# Redesigning a minibinder against RidA

The target was the enamine deaminase RidA, a YjgF/YER057c/UK114 family protein from Bacilli.

Target sequence: MAIYQNSIIVNRPLLLISGQTPQIEESIPDLIEDQLDIVIAKIDAILTENNAEISNIAKMNIYITDREYLYAVRSKLSNYLKDTKPAMTLVVVSSLIDPLFKVEMDAAVSL

Starting minibinder, 73 residues: SLRERILEIGRRAYRVAVAEGSLRLKKLPEDFTPKDAILAHFVMNSFEARGGGEDPEASLQAAADRAARIPSQ

Predicted structure:
Amino acid sequence: MAIYQNSIIVNRPLLLISGQTPQIEESIPDLIEDQLDIVIAKIDAILTENNAEISNIAKMNIYITDREYLYAVRSKLSNYLKDTKPAMTLVVVSSLIDPLFKVEMDAAVSL
Amino acid sequence: SLRERILEIGRRAYRVAVAEGSLRLKKLPEDFTPKDAILAHFVMNSFEARGGGEDPEASLQAAADRAARIPSQ
């Protein structure tokens, strides 16, 4: 099931969200599910701070370090986005800035 | 303790969710720091994933337990 659409026109102000890492303070959990939940909680906090909702997300970029994480990412995003279908890029990269990071995400939000 | 702090953050976030009629938080208590906000969302997202449901206090404690274990030694 597709969790994205090919394109979206935004004619409202954009909130651009920098890459959100799976680290809280000094801690980077090992499990991909915990890393995903941290990244999502950080995005939620930014949405709340800006009076924006999940349905306002227009683009997401997702960076993972191993193809084995694809199912976890797609499942988590499907549950998070529900009926929202942003434009999306999901790529496997050789490394993120900390080798313990398994996932990172950024986003653009239509205010 | 860390767990008790996280649990209190979760309880306060839950009260807001009930008042707003939605587990997706639109506002958080004004005294929450940016870290508190991240923890609140983490706890409430974990609460929702567990079905939250019939025993909200038990679900909040389980979510707080999970969050407290993330800072591993």

All structures and binding effects described here came from computation, and none was measured.

## A37E

The first candidate carried A37E, in the binder's second helix, and scored far below the starting design. The alanine had only grazed target A45, and with glutamate there the complex could not be modelled with confidence. Target D44 and E49 lie on the same helix as A45, so repulsion between negative charges was a plausible cause.

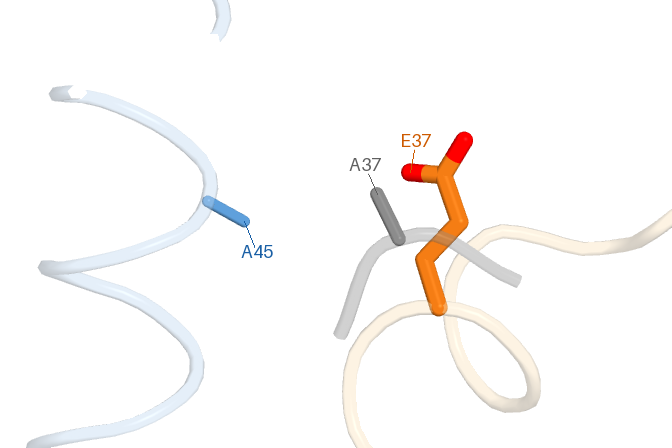
A37E beside target A45, with the variant overlaid on the earlier pose, the old side chain in gray, the new one in orange and the target in blue. Only one of the repeated predictions is pictured each time, with dashes for its possible hydrogen bonds; the text goes by what most predictions agree on, which may be fewer bonds.

## L25K+K35R

The pair L25K+K35R was computed to be strongly unfavorable. In the starting design, the binder's loop residue L25 made a backbone hydrogen bond to target T48, while K35, in helix 2, formed a salt bridge with target E25. The candidate had no reliable pose, and this comparison could not separate the two changes.

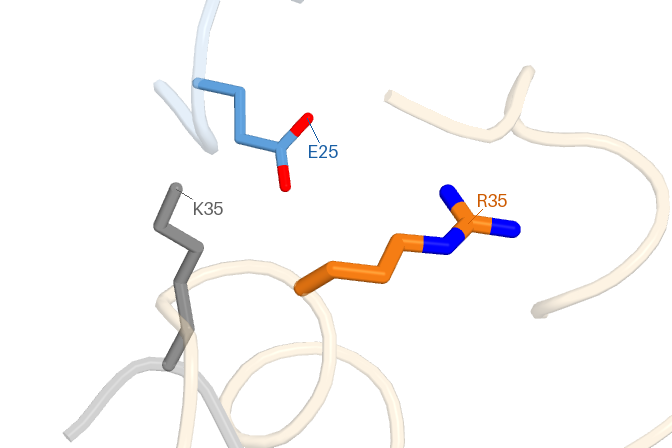
K35R near target E25, with the variant overlaid on the earlier pose.

## R24L

R24L, in the binder's loop, was far inferior to the starting design by the score. Arginine had brushed target I54, but leucine, although hydrophobic, found no lasting partner. Farther away, binder K35 lost its salt bridge to target E25, and binder R66 stopped resting against target D37. The change seemed to disturb the fit well beyond its own site.

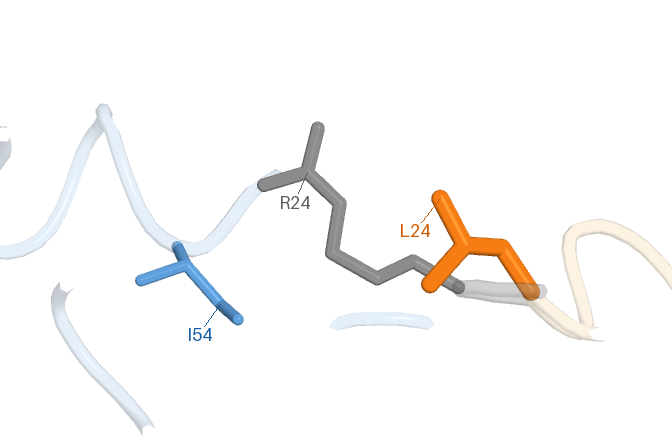
R24L, shown with target I54.

## R24I+L25N

Changing two loop neighbors together, R24I+L25N, gave a candidate that scored far below the start. Neither new residue held on to the target, so the light touch on its I54 and the hydrogen bond to its T48 disappeared. The binder shifted, bringing its R5, L39 and H41 into new interactions with target E25, I24 and D44, respectively, while its K35 left target E25. Those new contacts evidently did not make up for the losses.

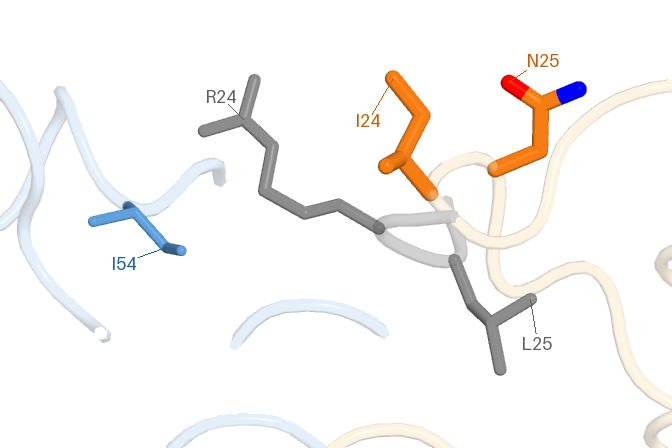
R24I+L25N, shown with target I54.

## F42N

F42N, in helix 2, was computed to be highly unfavorable. The binder's phenylalanine had lain across target D37, I38 and A41, and without it no dependable pose emerged. Asparagine is smaller and polar, and it probably could not replace the broad nonpolar face that the ring presented to the target helix.

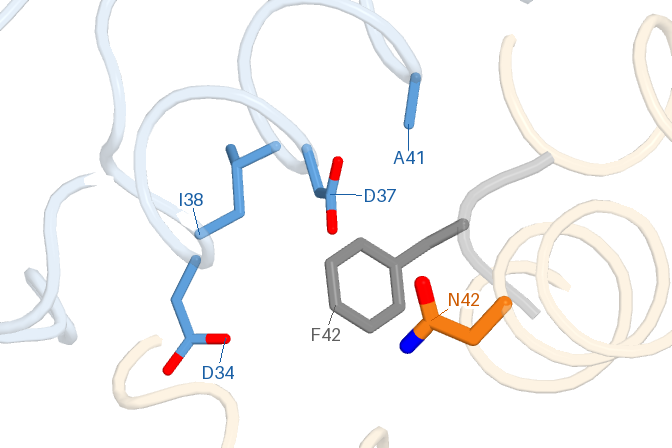
F42N overlaid on the earlier pose, with target D34, D37, I38 and A41.

## N45K

A turn farther along helix 2, N45K scored below the starting design. Asparagine had hydrogen-bonded to target D44. Lysine might have paired with that acid, but it leaned on target I40 instead. Binder H41 picked up a hydrogen bond to target D44, while binder K35 lost its salt bridge to target E25, and the exchange as a whole did not pay.

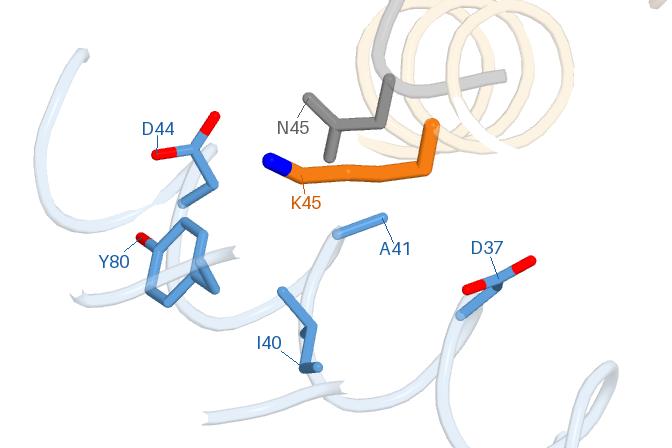
N45K among target D37, I40, A41, D44 and Y80.

## K35R

On its own, K35R scored about level with the starting design and was not kept. Arginine did what lysine had done, lying against target E25 and pairing with its charge. This suggested that the earlier drop with L25K+K35R came from L25K or from the combination.

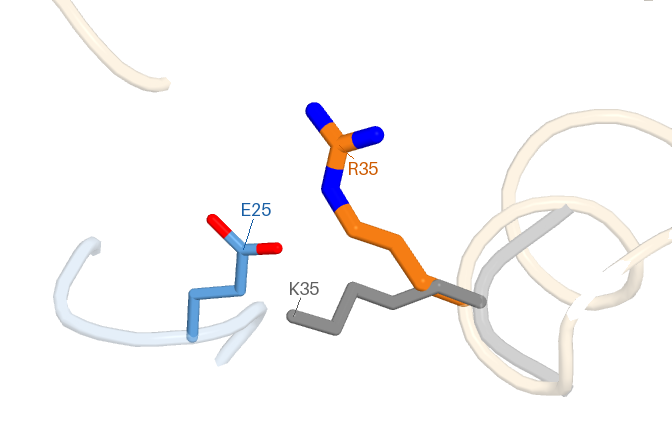
K35R beside target E25.

## A37R

A37R was computed to be favorable, and this candidate became the current lead. Direct contacts did not explain the gain: alanine's faint touch on target A45 gave way to no persistent contact, and binder L25 lost its hydrogen bond to target T48. One reading, consistent with the glutamate result at this position, was that a positive charge suited the acidic target surface from a distance.

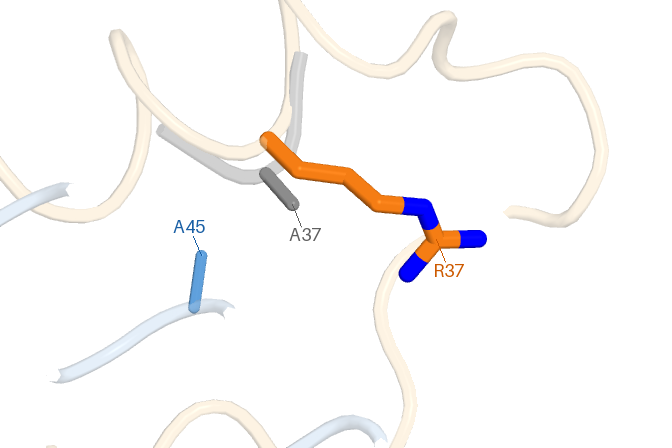
A37R, shown with target A45.

## R66M

R66M, in the binder's third helix, scored above the current lead and was carried forward with A37R. Arginine had formed salt bridges with target D34 and D37, whereas methionine simply rested against D34. Binder R69 took over the pairing with that acid, binder P71 settled on target D30, and binder H41 replaced N45 as the hydrogen-bond partner of target D44. A flexible, uncharged side chain may have let the surrounding residues find a better arrangement, even though binder I70 came away from target I38.

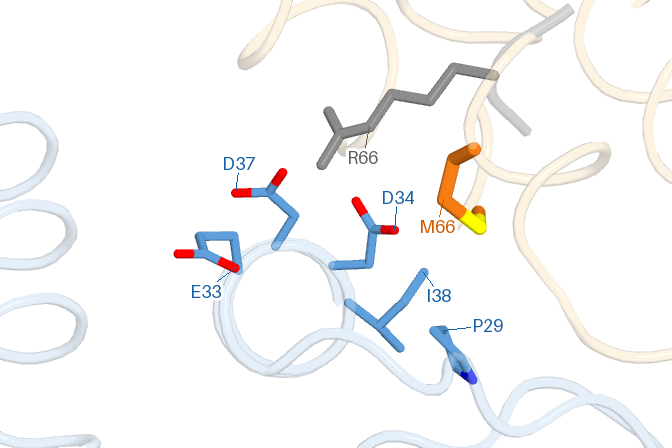
R66M among target P29, E33, D34, D37 and I38.

## F42L

The F42L candidate was much inferior to the current lead by the score. In that lead, phenylalanine lay against target D37, and leucine reached both D37 and A41. Elsewhere, however, binder I38 parted from target I24 and binder P71 from target D30. Taken with the asparagine result, this suggested that the ring's size and flat shape helped seat the binder.

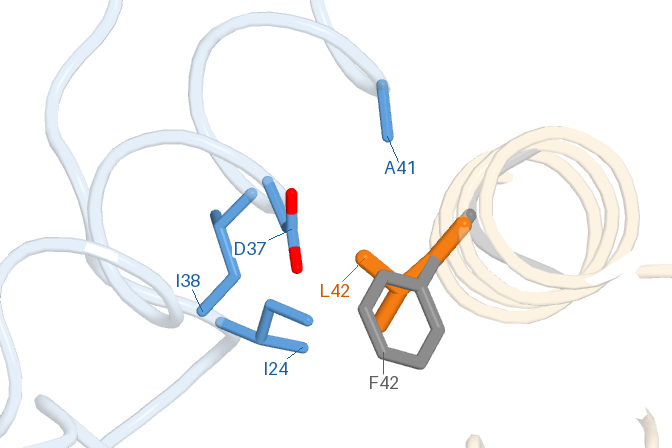
F42L with target I24, D37, I38 and A41.

## M66A+A67V

Together, the helix 3 changes M66A+A67V were computed to be strongly unfavorable. Alanine still touched target D34, and binder position 67, previously unengaged, gained a backbone hydrogen bond to target S27. But binder K35 and I38 both lost their hold on target I24, and binder I70 left target P29. Loosening along that target loop may have been the cost, though neither change could be blamed alone.

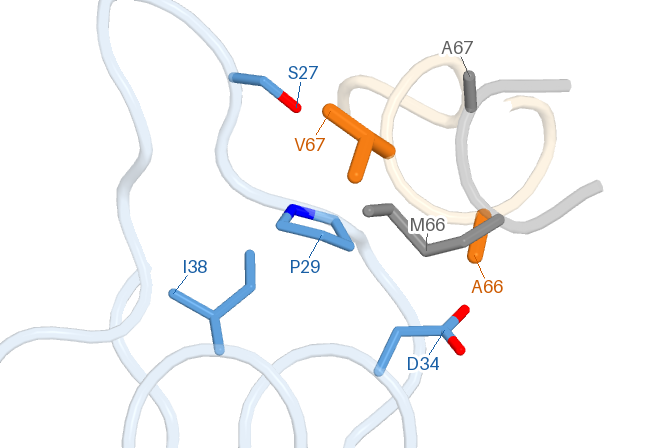
M66A+A67V with target S27, P29, D34 and I38.

## H41L

With H41L in helix 2, the design scored far below the current lead. The binder's histidine had nestled among target A41, D44, A45 and T48 while hydrogen-bonding to D44. Leucine left the binder without a trustworthy placement. Its side chain offers bulk but cannot hydrogen-bond, and this partly polar site appeared to need both.

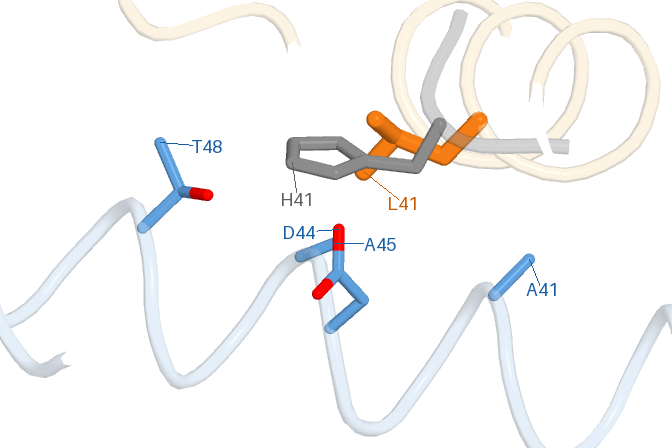
H41L with target A41, D44, A45 and T48.

## R24E

The charge reversal R24E was inferior to the current lead by the score. By this stage, the binder's loop arginine formed a salt bridge with target D44. Glutamate could not make that pairing and only skimmed target T48, and binder P71 also lost contact with target D30. The missing attraction was a likely reason for the decline.

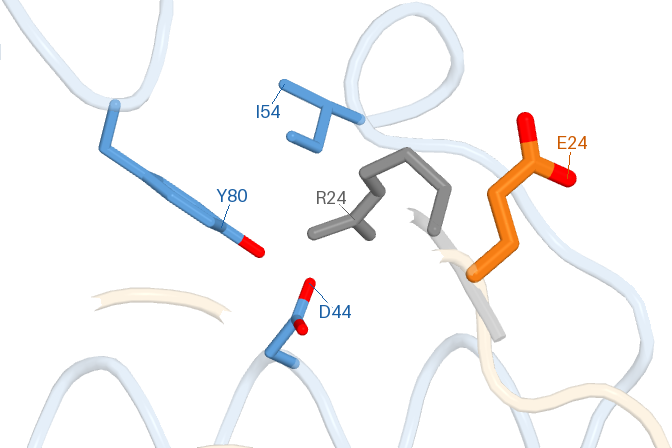
R24E with target D44, I54 and Y80.

## L25P+A49E

L25P+A49E was superior by the score, and both changes joined A37R and R66M in the current lead. In the binder's loop, proline touched target T48 as lightly as leucine had. In helix 2, where A49 had lacked a partner, glutamate formed a salt bridge with target K76, despite sitting near the like charge of target D37. The neighboring binder E48 also paired with target K82. These salt bridges offered one explanation and a stiffer loop another, but neither change was tested alone.

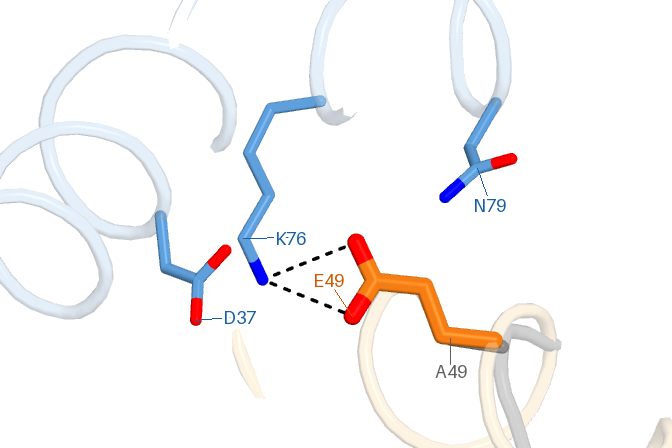
A49E with target D37, K76 and N79.

## L28M

L28M was computed to be roughly neutral, and the current lead kept its leucine. Neither side chain at this binder loop position made sustained contact with the target, so exchanging one hydrophobic residue for another probably had little to alter.

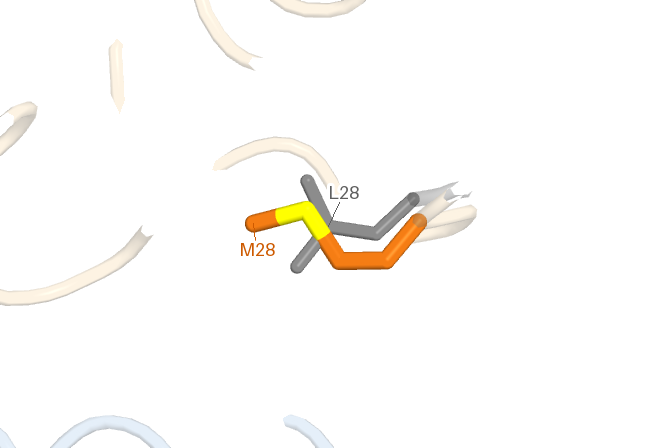
L28M, with no target residue near enough to be drawn.

## M66R

The reversion M66R scored far below the current lead. Where methionine had rested on target D34, arginine regained its salt bridges to D34 and D37, but also came close to the positive target K76. Binder R69 lost its pairing with target D34, binder R24 its hydrogen bond to target T48, and binder L39 its contact with target I24. In keeping with R66M, arginine here seemed to compete with binder R69 for the same acid.

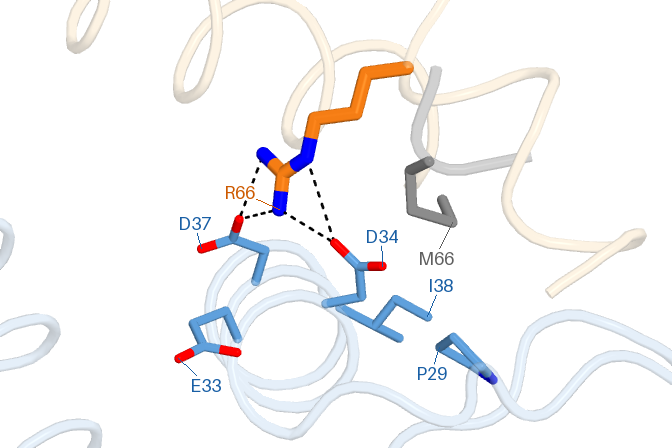
M66R among target P29, E33, D34, D37 and I38.

## R24H+N45Y

The combination R24H+N45Y was computed to be very unfavorable. In the current lead, binder R24 formed salt bridges with target D44 and E53, hydrogen-bonded to T48 and lay against I54. Histidine merely grazed target D44 and I54. In helix 2, tyrosine made much fuller contact than the loosely engaged N45, meeting target D37, I40, K76 and Y80 and hydrogen-bonding to the K76 backbone. Losing the arginine may have outweighed all that, although the tyrosine could have carried its own cost.

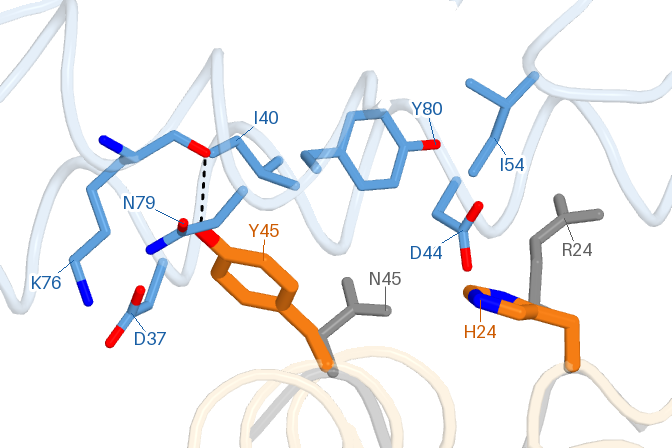
R24H+N45Y with target D37, I40, D44, I54, K76, N79 and Y80.

## F42L, with P25 and E49 present

Tried in this later background, F42L was again far inferior to the current lead by the score. Leucine kept the ring's contact with target D37 and added A41. This time binder R24 lost its hydrogen bond to target T48, which binder H41 took up, and binder L39 and M66 came away from target I24 and D34, respectively. Large drops in two backgrounds argued that hydrophobicity alone was not enough here.

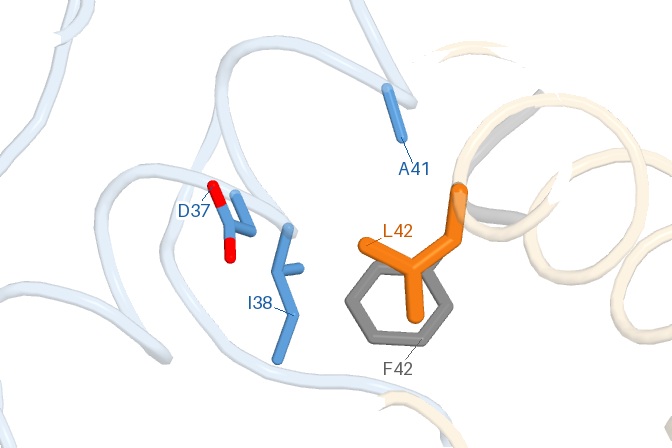
F42L with target D37, I38 and A41.

## L25P+A37R+A49E+R66M

The best design overall carried L25P+A37R+A49E+R66M. It scored far above the starting design, and its interface was predicted with confidence.

Final sequence: SLRERILEIGRRAYRVAVAEGSLRPKKLPEDFTPKDRILAHFVMNSFEERGGGEDPEASLQAAADMAARIPSQ

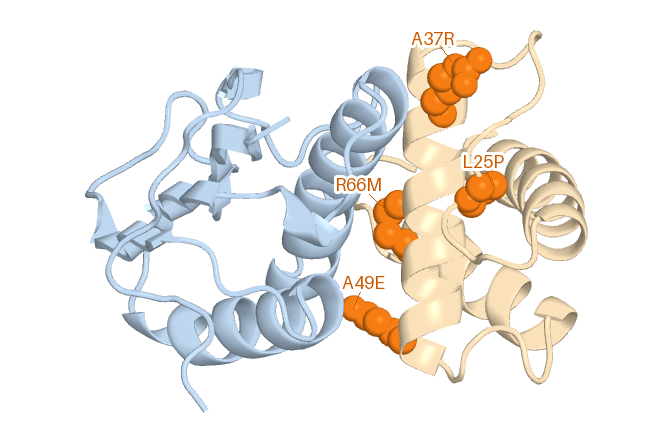
The final complex, with the target in pale blue, the binder in pale orange and the side chains that differ from the start as orange spheres.

## What the predictions favored against RidA

At the center, the predictions favored binder helix 2 lying along the target helix that runs through D37 to T48. Binder position 41 called for histidine's mix of close fit and hydrogen bonding, and position 42 for phenylalanine's aromatic ring. Beside them, the hydrophobic binder residues I38 and L39 covered target I24.

Around that center, predicted binding benefited from well-placed charges. Arginine was preferred at binder position 24, where it ultimately reached target D44 and E53. Either lysine or arginine served at binder position 35, opposite target E25, and arginine helped at position 37 without a fixed partner. Binder E48 and E49 met target K82 and K76, although the gain with E49 was seen only alongside P25. At binder position 66, uncharged methionine was favored, leaving binder R69 to pair with target D34.

The predictions argued against replacing binder R24, H41 or F42 with any residue tried, and against glutamate at binder position 37, lysine at 45 or arginine at 66. They also warned against judging a change by its own contacts, since several candidates gained locally, lost their grip elsewhere and were computed to bind less well.